Client: The target is an archaeal protein-L-isoaspartate(D-aspartate) O-methyltransferase, an enzyme that helps repair damaged proteins. Its sequence, possibly one domain of the whole, is: MNSEEGRGKEKDKKEKEEEEKLEAMRRRLVDNLEAYLLLKENIRDAMLRVPRHKFVPEYEQKAAYIDRPLEIGHGQTISAPHMVAMMCELLELSKGHKVLEIGSGSGYNAAVMGELVRKSGHVYTVERIESLANFARDNLKKTGYNNVTVLLEDGSMGCS
The starting binder, a 69-residue minibinder, is: MRARRLVRLLSEPRLARLLANPRVGRIHRAVFGDAEPTYAVIYLPEDDDDEVDYDDLDDATVVFRVDPN

Here is the predicted structure of the unmutated complex.
Amino acid sequence: MNSEEGRGKEKDKKEKEEEEKLEAMRRRLVDNLEAYLLLKENIRDAMLRVPRHKFVPEYEQKAAYIDRPLEIGHGQTISAPHMVAMMCELLELSKGHKVLEIGSGSGYNAAVMGELVRKSGHVYTVERIESLANFARDNLKKTGYNNVTVLLEDGSMGCS
Amino acid sequence: MRARRLVRLLSEPRLARLLANPRVGRIHRAVFGDAEPTYAVIYLPEDDDDEVDYDDLDDATVVFRVDPN
């Protein structure tokens, strides 16, 4: 087992172990938020489903489940998890709602809202910084949020 | 967390004031046309007045909810 197949197998195992650690950290974060914010079950479930660590640069992934804002590059931050939860609670999001967010950031908040509005709803998120819009788009695509559309404020919104 | 930002729920008549902001109104019209939102949430920097400055929203995050017909 000293072939390239053996090394690929060991790398895959290490990746799976790291992903399991991140999922455990996410569960702990959401359990803590539920306890002190009295989160509704749908918001709790949405935040458990959305892999926040895939919405930050790789060098921030281990900090993704600390309840604070994180740098996402381009001089911007991802909102603290508790702020995202509070916004979703106040909006009372449910199936079929349509949402417009001005300020996409990494796309994380849009993904959480996408879970809450389900496939019968839709989230439009608008970003004025092109590199951030592309970052958010890529994050949403790789995590499978097809009911979320990222629009560039000066470009992709030209049609009415 | 020790973040100093506030989250505030807005309903009418404050929704009309929010949409009167030229940038916000233009974006909302481009996405939803004439469909009226039911609620909005805005992230505010914490300040002494506790009032939304509807003319200075460039640094705010604004989220509108539109109900299904």
Where does the binder sit, and what holds it there?

Consultant: Structures and binding changes alike are a computational model's predictions; nothing here is an observation. In the modelled complex, the binder's third strand lies along the target strand K98 to I102, with backbone H-bonds from binder V62, F64 and V66 to target I102, L100 and K98. Binder helix 2 covers the same strand through I27, V31 and F32, while R23 and R26 form salt bridges with target E153. Strands 1 and 2 bring V7, L9, V41 and Y43 against a greasy target helix containing M83, M87, L90 and L91. At the far end, binder R65 reaches the loop around E92 and H97.

Client: Begin with strand 1. What does L9T do, given that L9 packs against target L90?

Consultant: The mutant ranks worse than the start, which remains the running best. T9 has no steady target contact, and V7 and V63 both lose M87. A likely reason is that threonine is smaller and more polar than leucine, so it suits this oily patch less well.

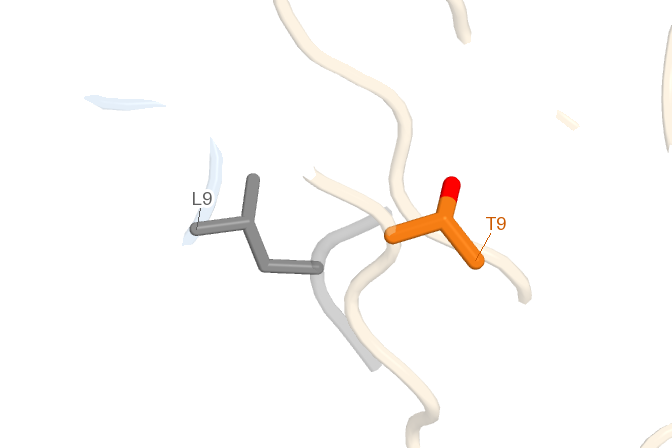
Close-up of L9T, old side chain gray and new one orange, with the old binder laid onto the new pose; target residues are blue in these views, but none is close enough to be drawn here. In every panel, a dashed line is a polar contact in that particular model; only those that persist from model to model count as bonds in the text.

Client: Next, a double mutant: F32D on helix 2 and R65N on strand 3. F32 packs against target K98, V99, L100 and Y124. R65 H-bonds to the backbone of L91 and E92 and packs along L91, L93 and H97.

Consultant: This one is predicted to destabilize the complex severely, and the running best stands. The model no longer places the binder reliably, so there are no new contacts to interpret. Putting a charge where an aromatic ring was buried probably hurts, and asparagine is shorter than arginine and uncharged, but the pair cannot be separated.

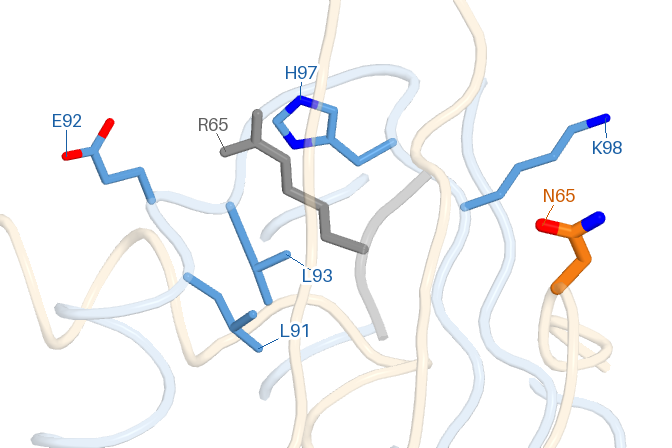
Close-up of R65N, the variant laid onto the earlier design's pose, with target L91, E92, L93, H97 and K98.

Client: What about R65Y, together with L6G on strand 1? L6 only grazes target M83.

Consultant: It comes out behind in the prediction, so neither substitution is kept. Y65 still packs on L91, L93 and H97 and adds V99, but the H-bonds to the L91 and E92 backbone are gone. D67 also loses its H-bond to H97, and H28 its packing on L100. Tyrosine's ring seems not to replace arginine's charge and H-bonding here, though L6G may contribute.

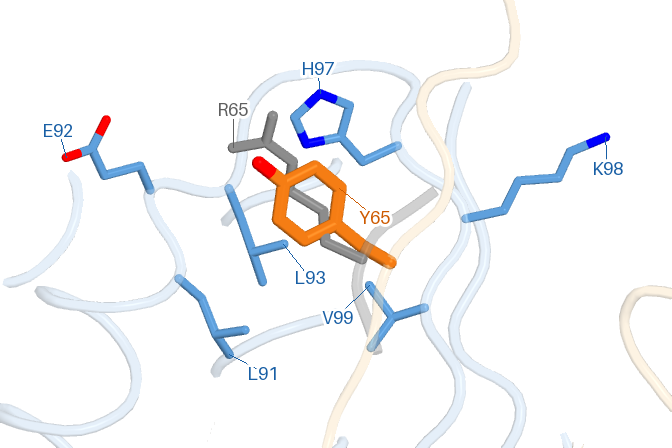
Close-up of R65Y with target L91, E92, L93, H97, K98 and V99.

Client: Now M1G at the binder's first residue, which has no steady contact, with V24I on helix 2, where V24 packs on target I102.

Consultant: The mutant ranks level with the running best, which stays unchanged. G1 still touches nothing steadily, and I24 keeps I102, while V63 loses M87. Isoleucine is only slightly larger than valine and equally greasy, which fits the small effect.

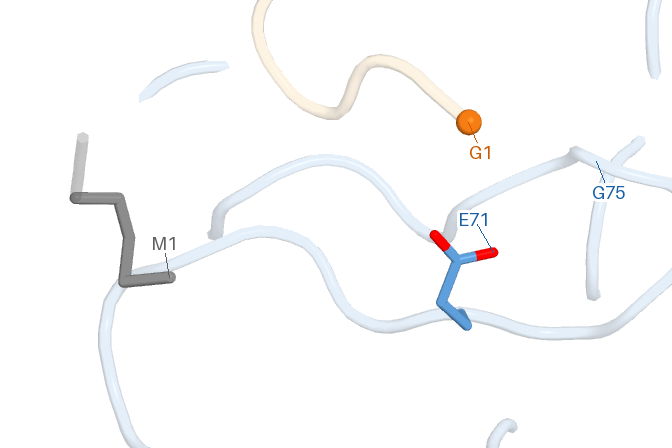
Close-up of M1G, the old binder laid onto the new pose, with target E71 and G75.

Client: Take R23Y on helix 2 with D58Q in a loop. R23 has a salt bridge with target E153 but sits close to R128, a like charge. D58 makes only slight contact with R128.

Consultant: No real change is predicted, and the starting design carries on. Y23 gives up the salt bridge but packs on I102 and E153 and H-bonds to R128; Q58 still only brushes R128. Perhaps the new contacts, with one like charge removed, offset the lost salt bridge.

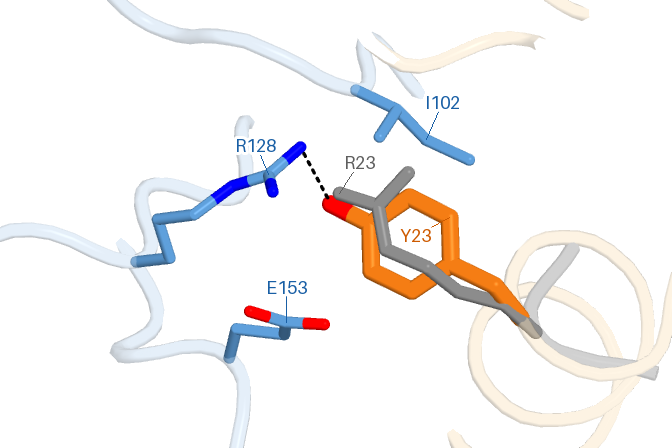
Close-up of R23Y with target I102, R128 and E153.

Client: How does I27V fare alongside Y43W? I27 sits mid-helix against target L100, I102, V126, E153 and M157; Y43, on strand 2, packs on M83 and M87.

Consultant: This double mutant is predicted to destabilize the complex, so it is set aside. V27 touches the same five residues, and W43 adds S79 to its two methionines. Yet V7 loses M83 and L9 loses L90. Valine may simply fill the pocket less fully, and the bulky tryptophan may disturb its neighbours; the prediction doesn't say which matters more.

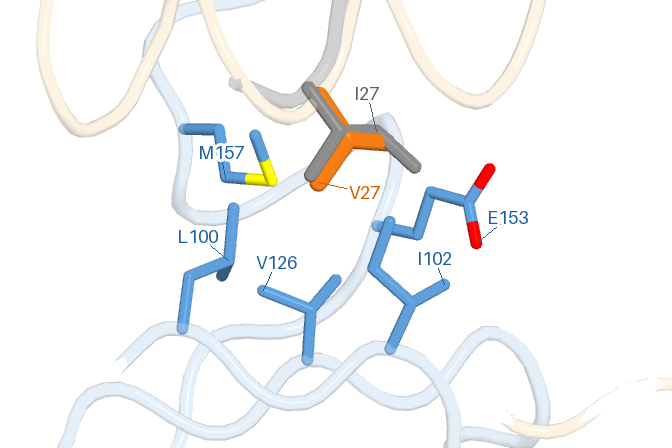
Close-up of I27V with target L100, I102, V126, E153 and M157.

Client: Back at the far end of strand 3: R65Q with D67V. D67 H-bonds to target H97.

Consultant: It ranks worse, and the running best keeps both original residues. Q65 retains an H-bond to the L91 backbone but loses the one to E92, and V67 packs on H97 without an H-bond. Glutamine is polar but has no charge to offer near E92, a plausible cost, although D67V is mixed in.

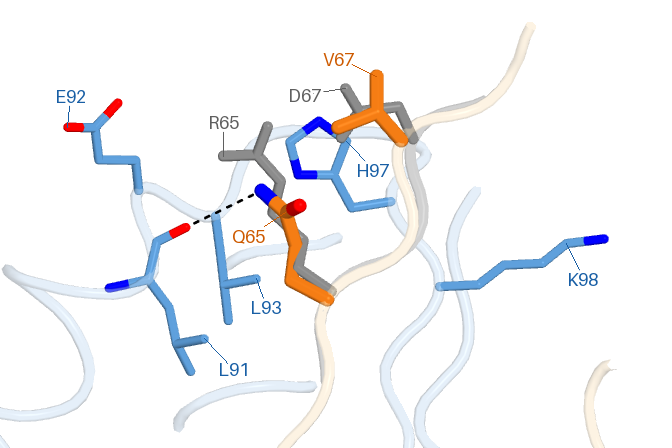
Close-up of R65Q and D67V with target L91, E92, L93, H97 and K98.

Client: And V63M, with R5N on strand 1? V63 packs on target M87, L91, E101 and M113, while R5 barely meets M83.

Consultant: The prediction puts it about level, so nothing is carried forward. M63 holds the same four residues and N5 still only skims M83. D58 gains packing on R128, but V7 and L9 both lose L90. One greasy side chain replacing another fits a small effect.

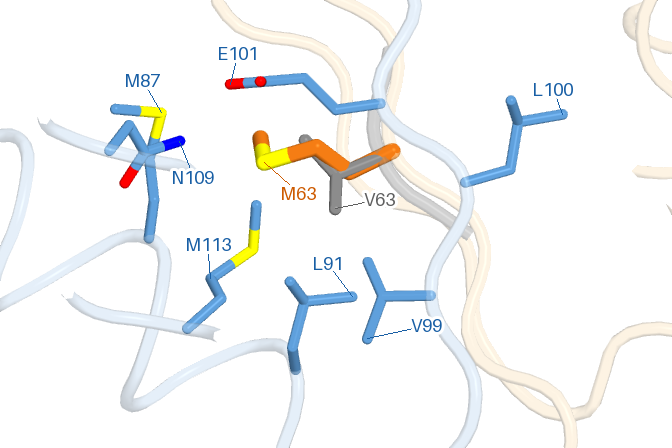
Close-up of V63M with target M87, L91, V99, L100, E101, N109 and M113.

Client: Consider a single substitution on strand 2: Y39K. Y39 has only slight contact with target L91.

Consultant: This mutant is predicted to stabilize the complex and becomes the running best. K39 packs on L91 and E92, and neighbouring Y43 gains packing and an H-bond with S79. A positive charge beside acidic E92 is a likely benefit.

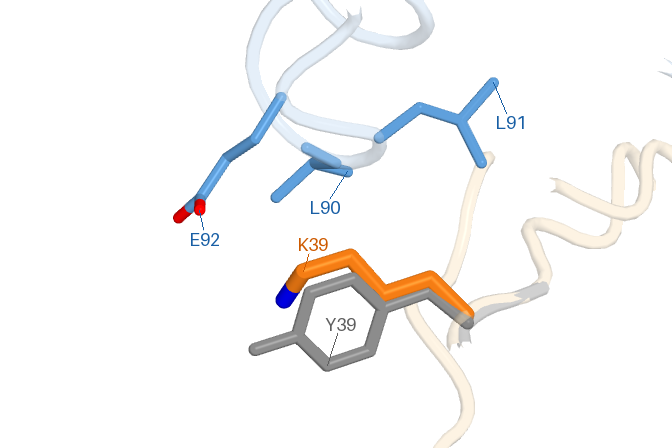
Close-up of Y39K with target L90, L91 and E92.

Client: With K39 in place, try V62A and R65E, both on strand 3. V62 makes a backbone H-bond to target I102, and R65 still holds the L91 and E92 backbone.

Consultant: The complex is predicted to be strongly destabilized, so the K39 design remains the running best. The pose shifts, and A62 and E65 have no steady contacts. K39 gains an H-bond to the L91 backbone, but Y43 loses S79 and D67 loses H97. Reversing the charge at 65 places an acid near E92, which probably repels, though V62A may share the blame.

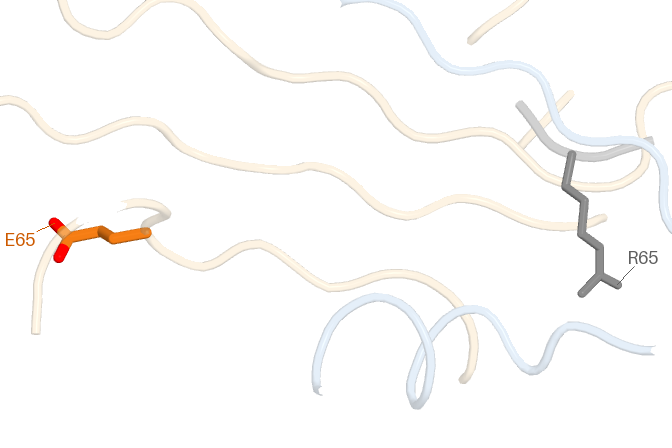
Close-up of R65E, the old binder laid onto the new pose; no target residue is close enough to be drawn.

Client: Does Y43 need its hydroxyl? The next mutant is Y43F with D58R. Y43 now H-bonds to S79 and packs on S79 and M83; D58 has a salt bridge and a backbone H-bond with R128.

Consultant: It comes out about even, and the running best is unchanged. F43 packs on M83 and M87 but cannot H-bond to S79. R58 barely meets R128, as expected for like charges. V41 trades M87 for L90, and H28 loses L100. Extra greasy packing may balance the lost polar contacts.

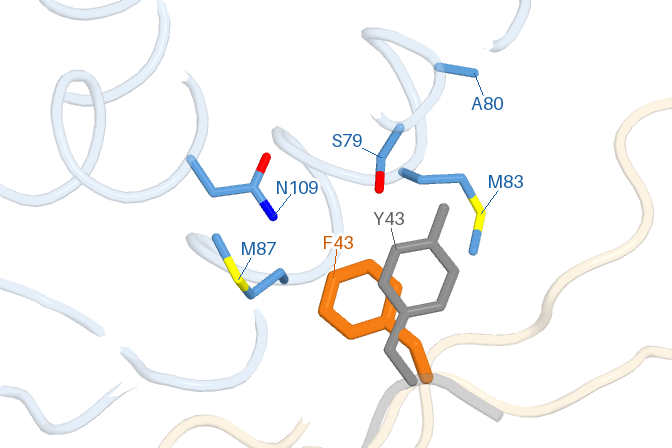
Close-up of Y43F with target S79, A80, M83, M87 and N109.

Client: Then a larger side chain at 27: I27W, with D58V replacing the acid that pairs with R128.

Consultant: The pair ranks worse and is not adopted. W27 packs on V126, L151, E153 and M157 and H-bonds to E153, but loses L100 and I102. V58 has no charge for R128, H28 loses L100, and Y43 loses its H-bond to S79. Tryptophan is probably too bulky to sit where isoleucine does, with D58V a possible second cost.

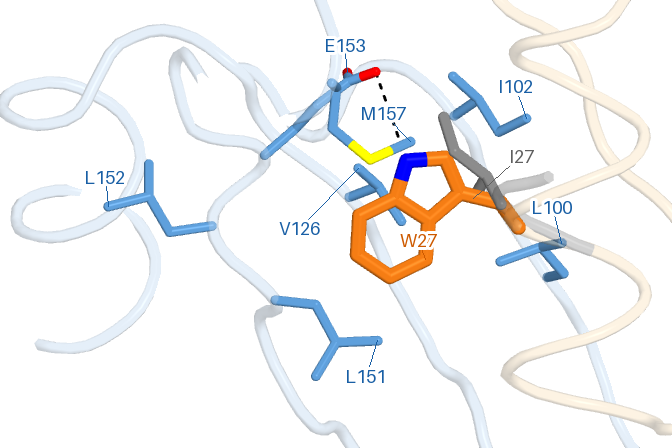
Close-up of I27W with target L100, I102, V126, L151, L152, E153 and M157.

Client: What of H28Y on helix 2, with L44A on strand 2? H28 packs on target L100; L44 has no steady contact.

Consultant: The double mutant comes out ahead in the prediction, and both substitutions join the running best. Y28 still packs on L100, A44 still touches nothing steadily, and Y43 loses its H-bond to S79. These contacts don't explain the gain, nor show which change brings it.

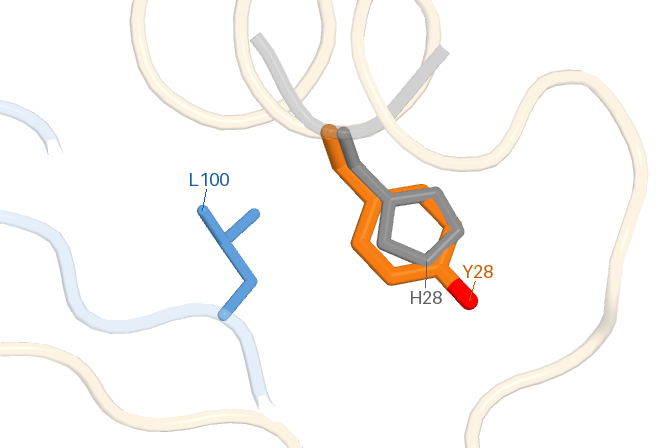
Close-up of H28Y with target L100.

Client: Next, A30K on helix 2 and V63Y on strand 3. A30 hardly meets target M157, while V63 currently packs on L91, E101 and M113.

Consultant: About the same, according to the prediction, so the running best keeps A30 and V63. K30 only grazes M157 and G158. Y63 packs on M87, L91, E101 and M113 and H-bonds to E101 and N109. Those added contacts bring no predicted gain, and the contacts don't say why.

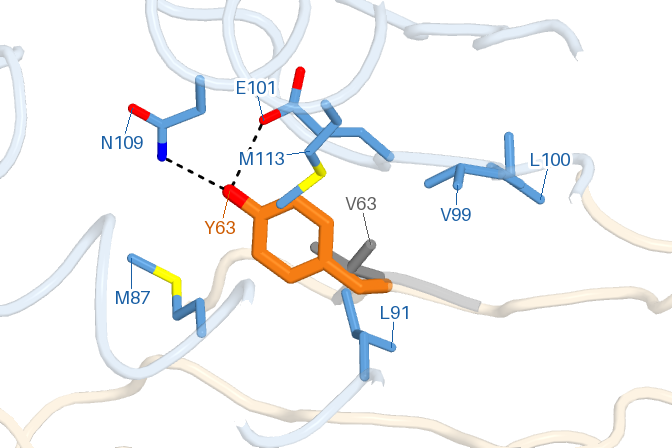
Close-up of V63Y with target M87, L91, V99, L100, E101, N109 and M113.

Client: Position 43 again, this time with an acid: Y43E, plus E12P on helix 1. Y43 packs on M83 and M87; E12 has no steady contact.

Consultant: This mutant ranks better and becomes the running best, with both changes carried forward. E43 H-bonds to S79 and keeps M83 but gives up M87. Elsewhere K39 packs on E92, V41 on L90 and T61 on E101. A polar side chain suits S79, which may help, but E12P cannot be ruled out as the source.

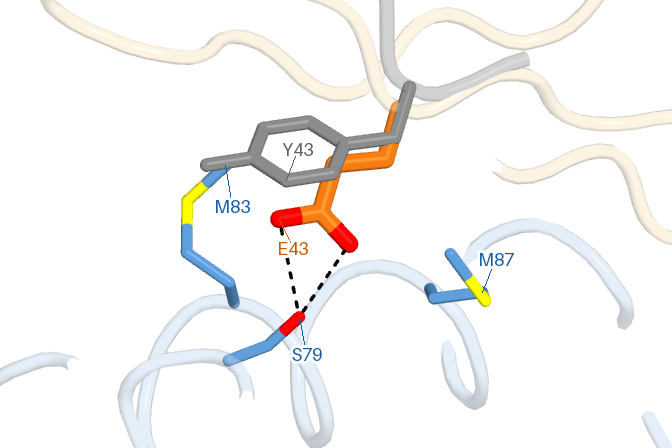
Close-up of Y43E with target S79, M83 and M87.

Client: And A40V on strand 2, where A40 has no steady target contact?

Consultant: The prediction shows no meaningful difference, and A40 stays. V40 makes no steady contact either, though V31 gains packing on L100. A side chain that doesn't reach the target plausibly has little to offer.

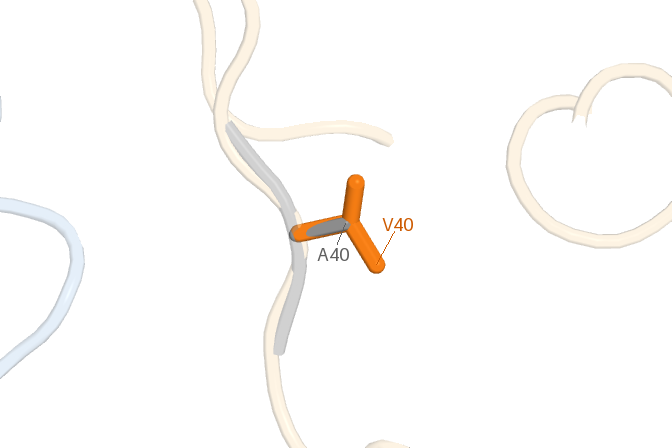
Close-up of A40V; no target residue is close enough to be drawn.

Client: One more on strand 1: L6M, where L6 only skims M83.

Consultant: It is predicted to be neutral, so L6 remains. M6 makes the same slight contact with M83, and swapping one greasy side chain for another at the rim fits that result.

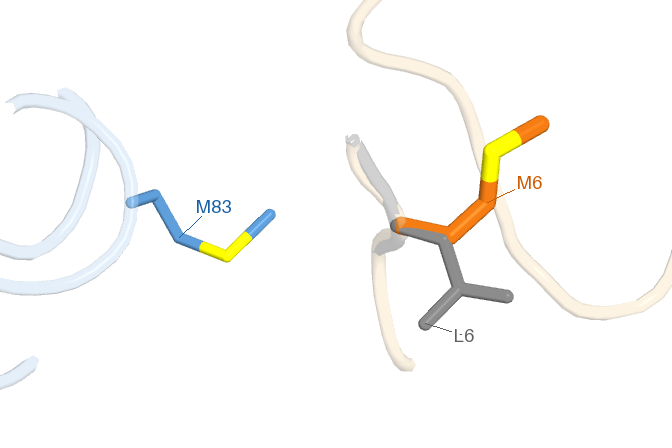
Close-up of L6M with target M83.

Client: Which design stands at the end?

Consultant: The one carrying Y39K, H28Y, L44A, E12P and Y43E. It is predicted to bind far better than the start, with a confidently modelled interface in which K39 also forms a salt bridge with target E92. Its sequence is: MRARRLVRLLSPPRLARLLANPRVGRIYRAVFGDAEPTKAVIEAPEDDDDEVDYDDLDDATVVFRVDPN

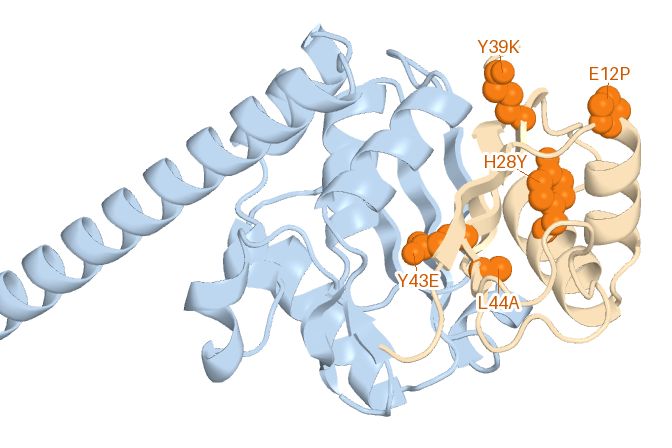
The whole final complex, target pale blue and binder pale orange, with the side chains that differ from the start as orange spheres.

Client: So what does this target want from a binder?

Consultant: The predictions favor a strand paired with K98 to I102, backed by a greasy helix. Position 27 favors isoleucine: valine and tryptophan both rank worse, each in a pair. F32 belongs to the same greasy surface, and an acid there is a poor bet, though its one test is also paired. Leucine at 9 is better supported, since L9T is tested alone.

Keep arginine at 65. Asparagine, tyrosine, glutamine and glutamate all rank worse there, always with a partner change, and none combines arginine's positive charge with its H-bonds to the L91 and E92 backbone. Lysine at 39, tested alone, adds a second positive charge by E92.

Position 43 can be polar: glutamate, which reaches S79, is in a better-ranked pair, phenylalanine in a neutral one and tryptophan in a worse one. Position 63 tolerates valine, methionine or tyrosine, and 23 tolerates tyrosine despite the lost salt bridge. Avoid acids beside E92, and expect little from swapping greasy residues at the rim, such as position 6.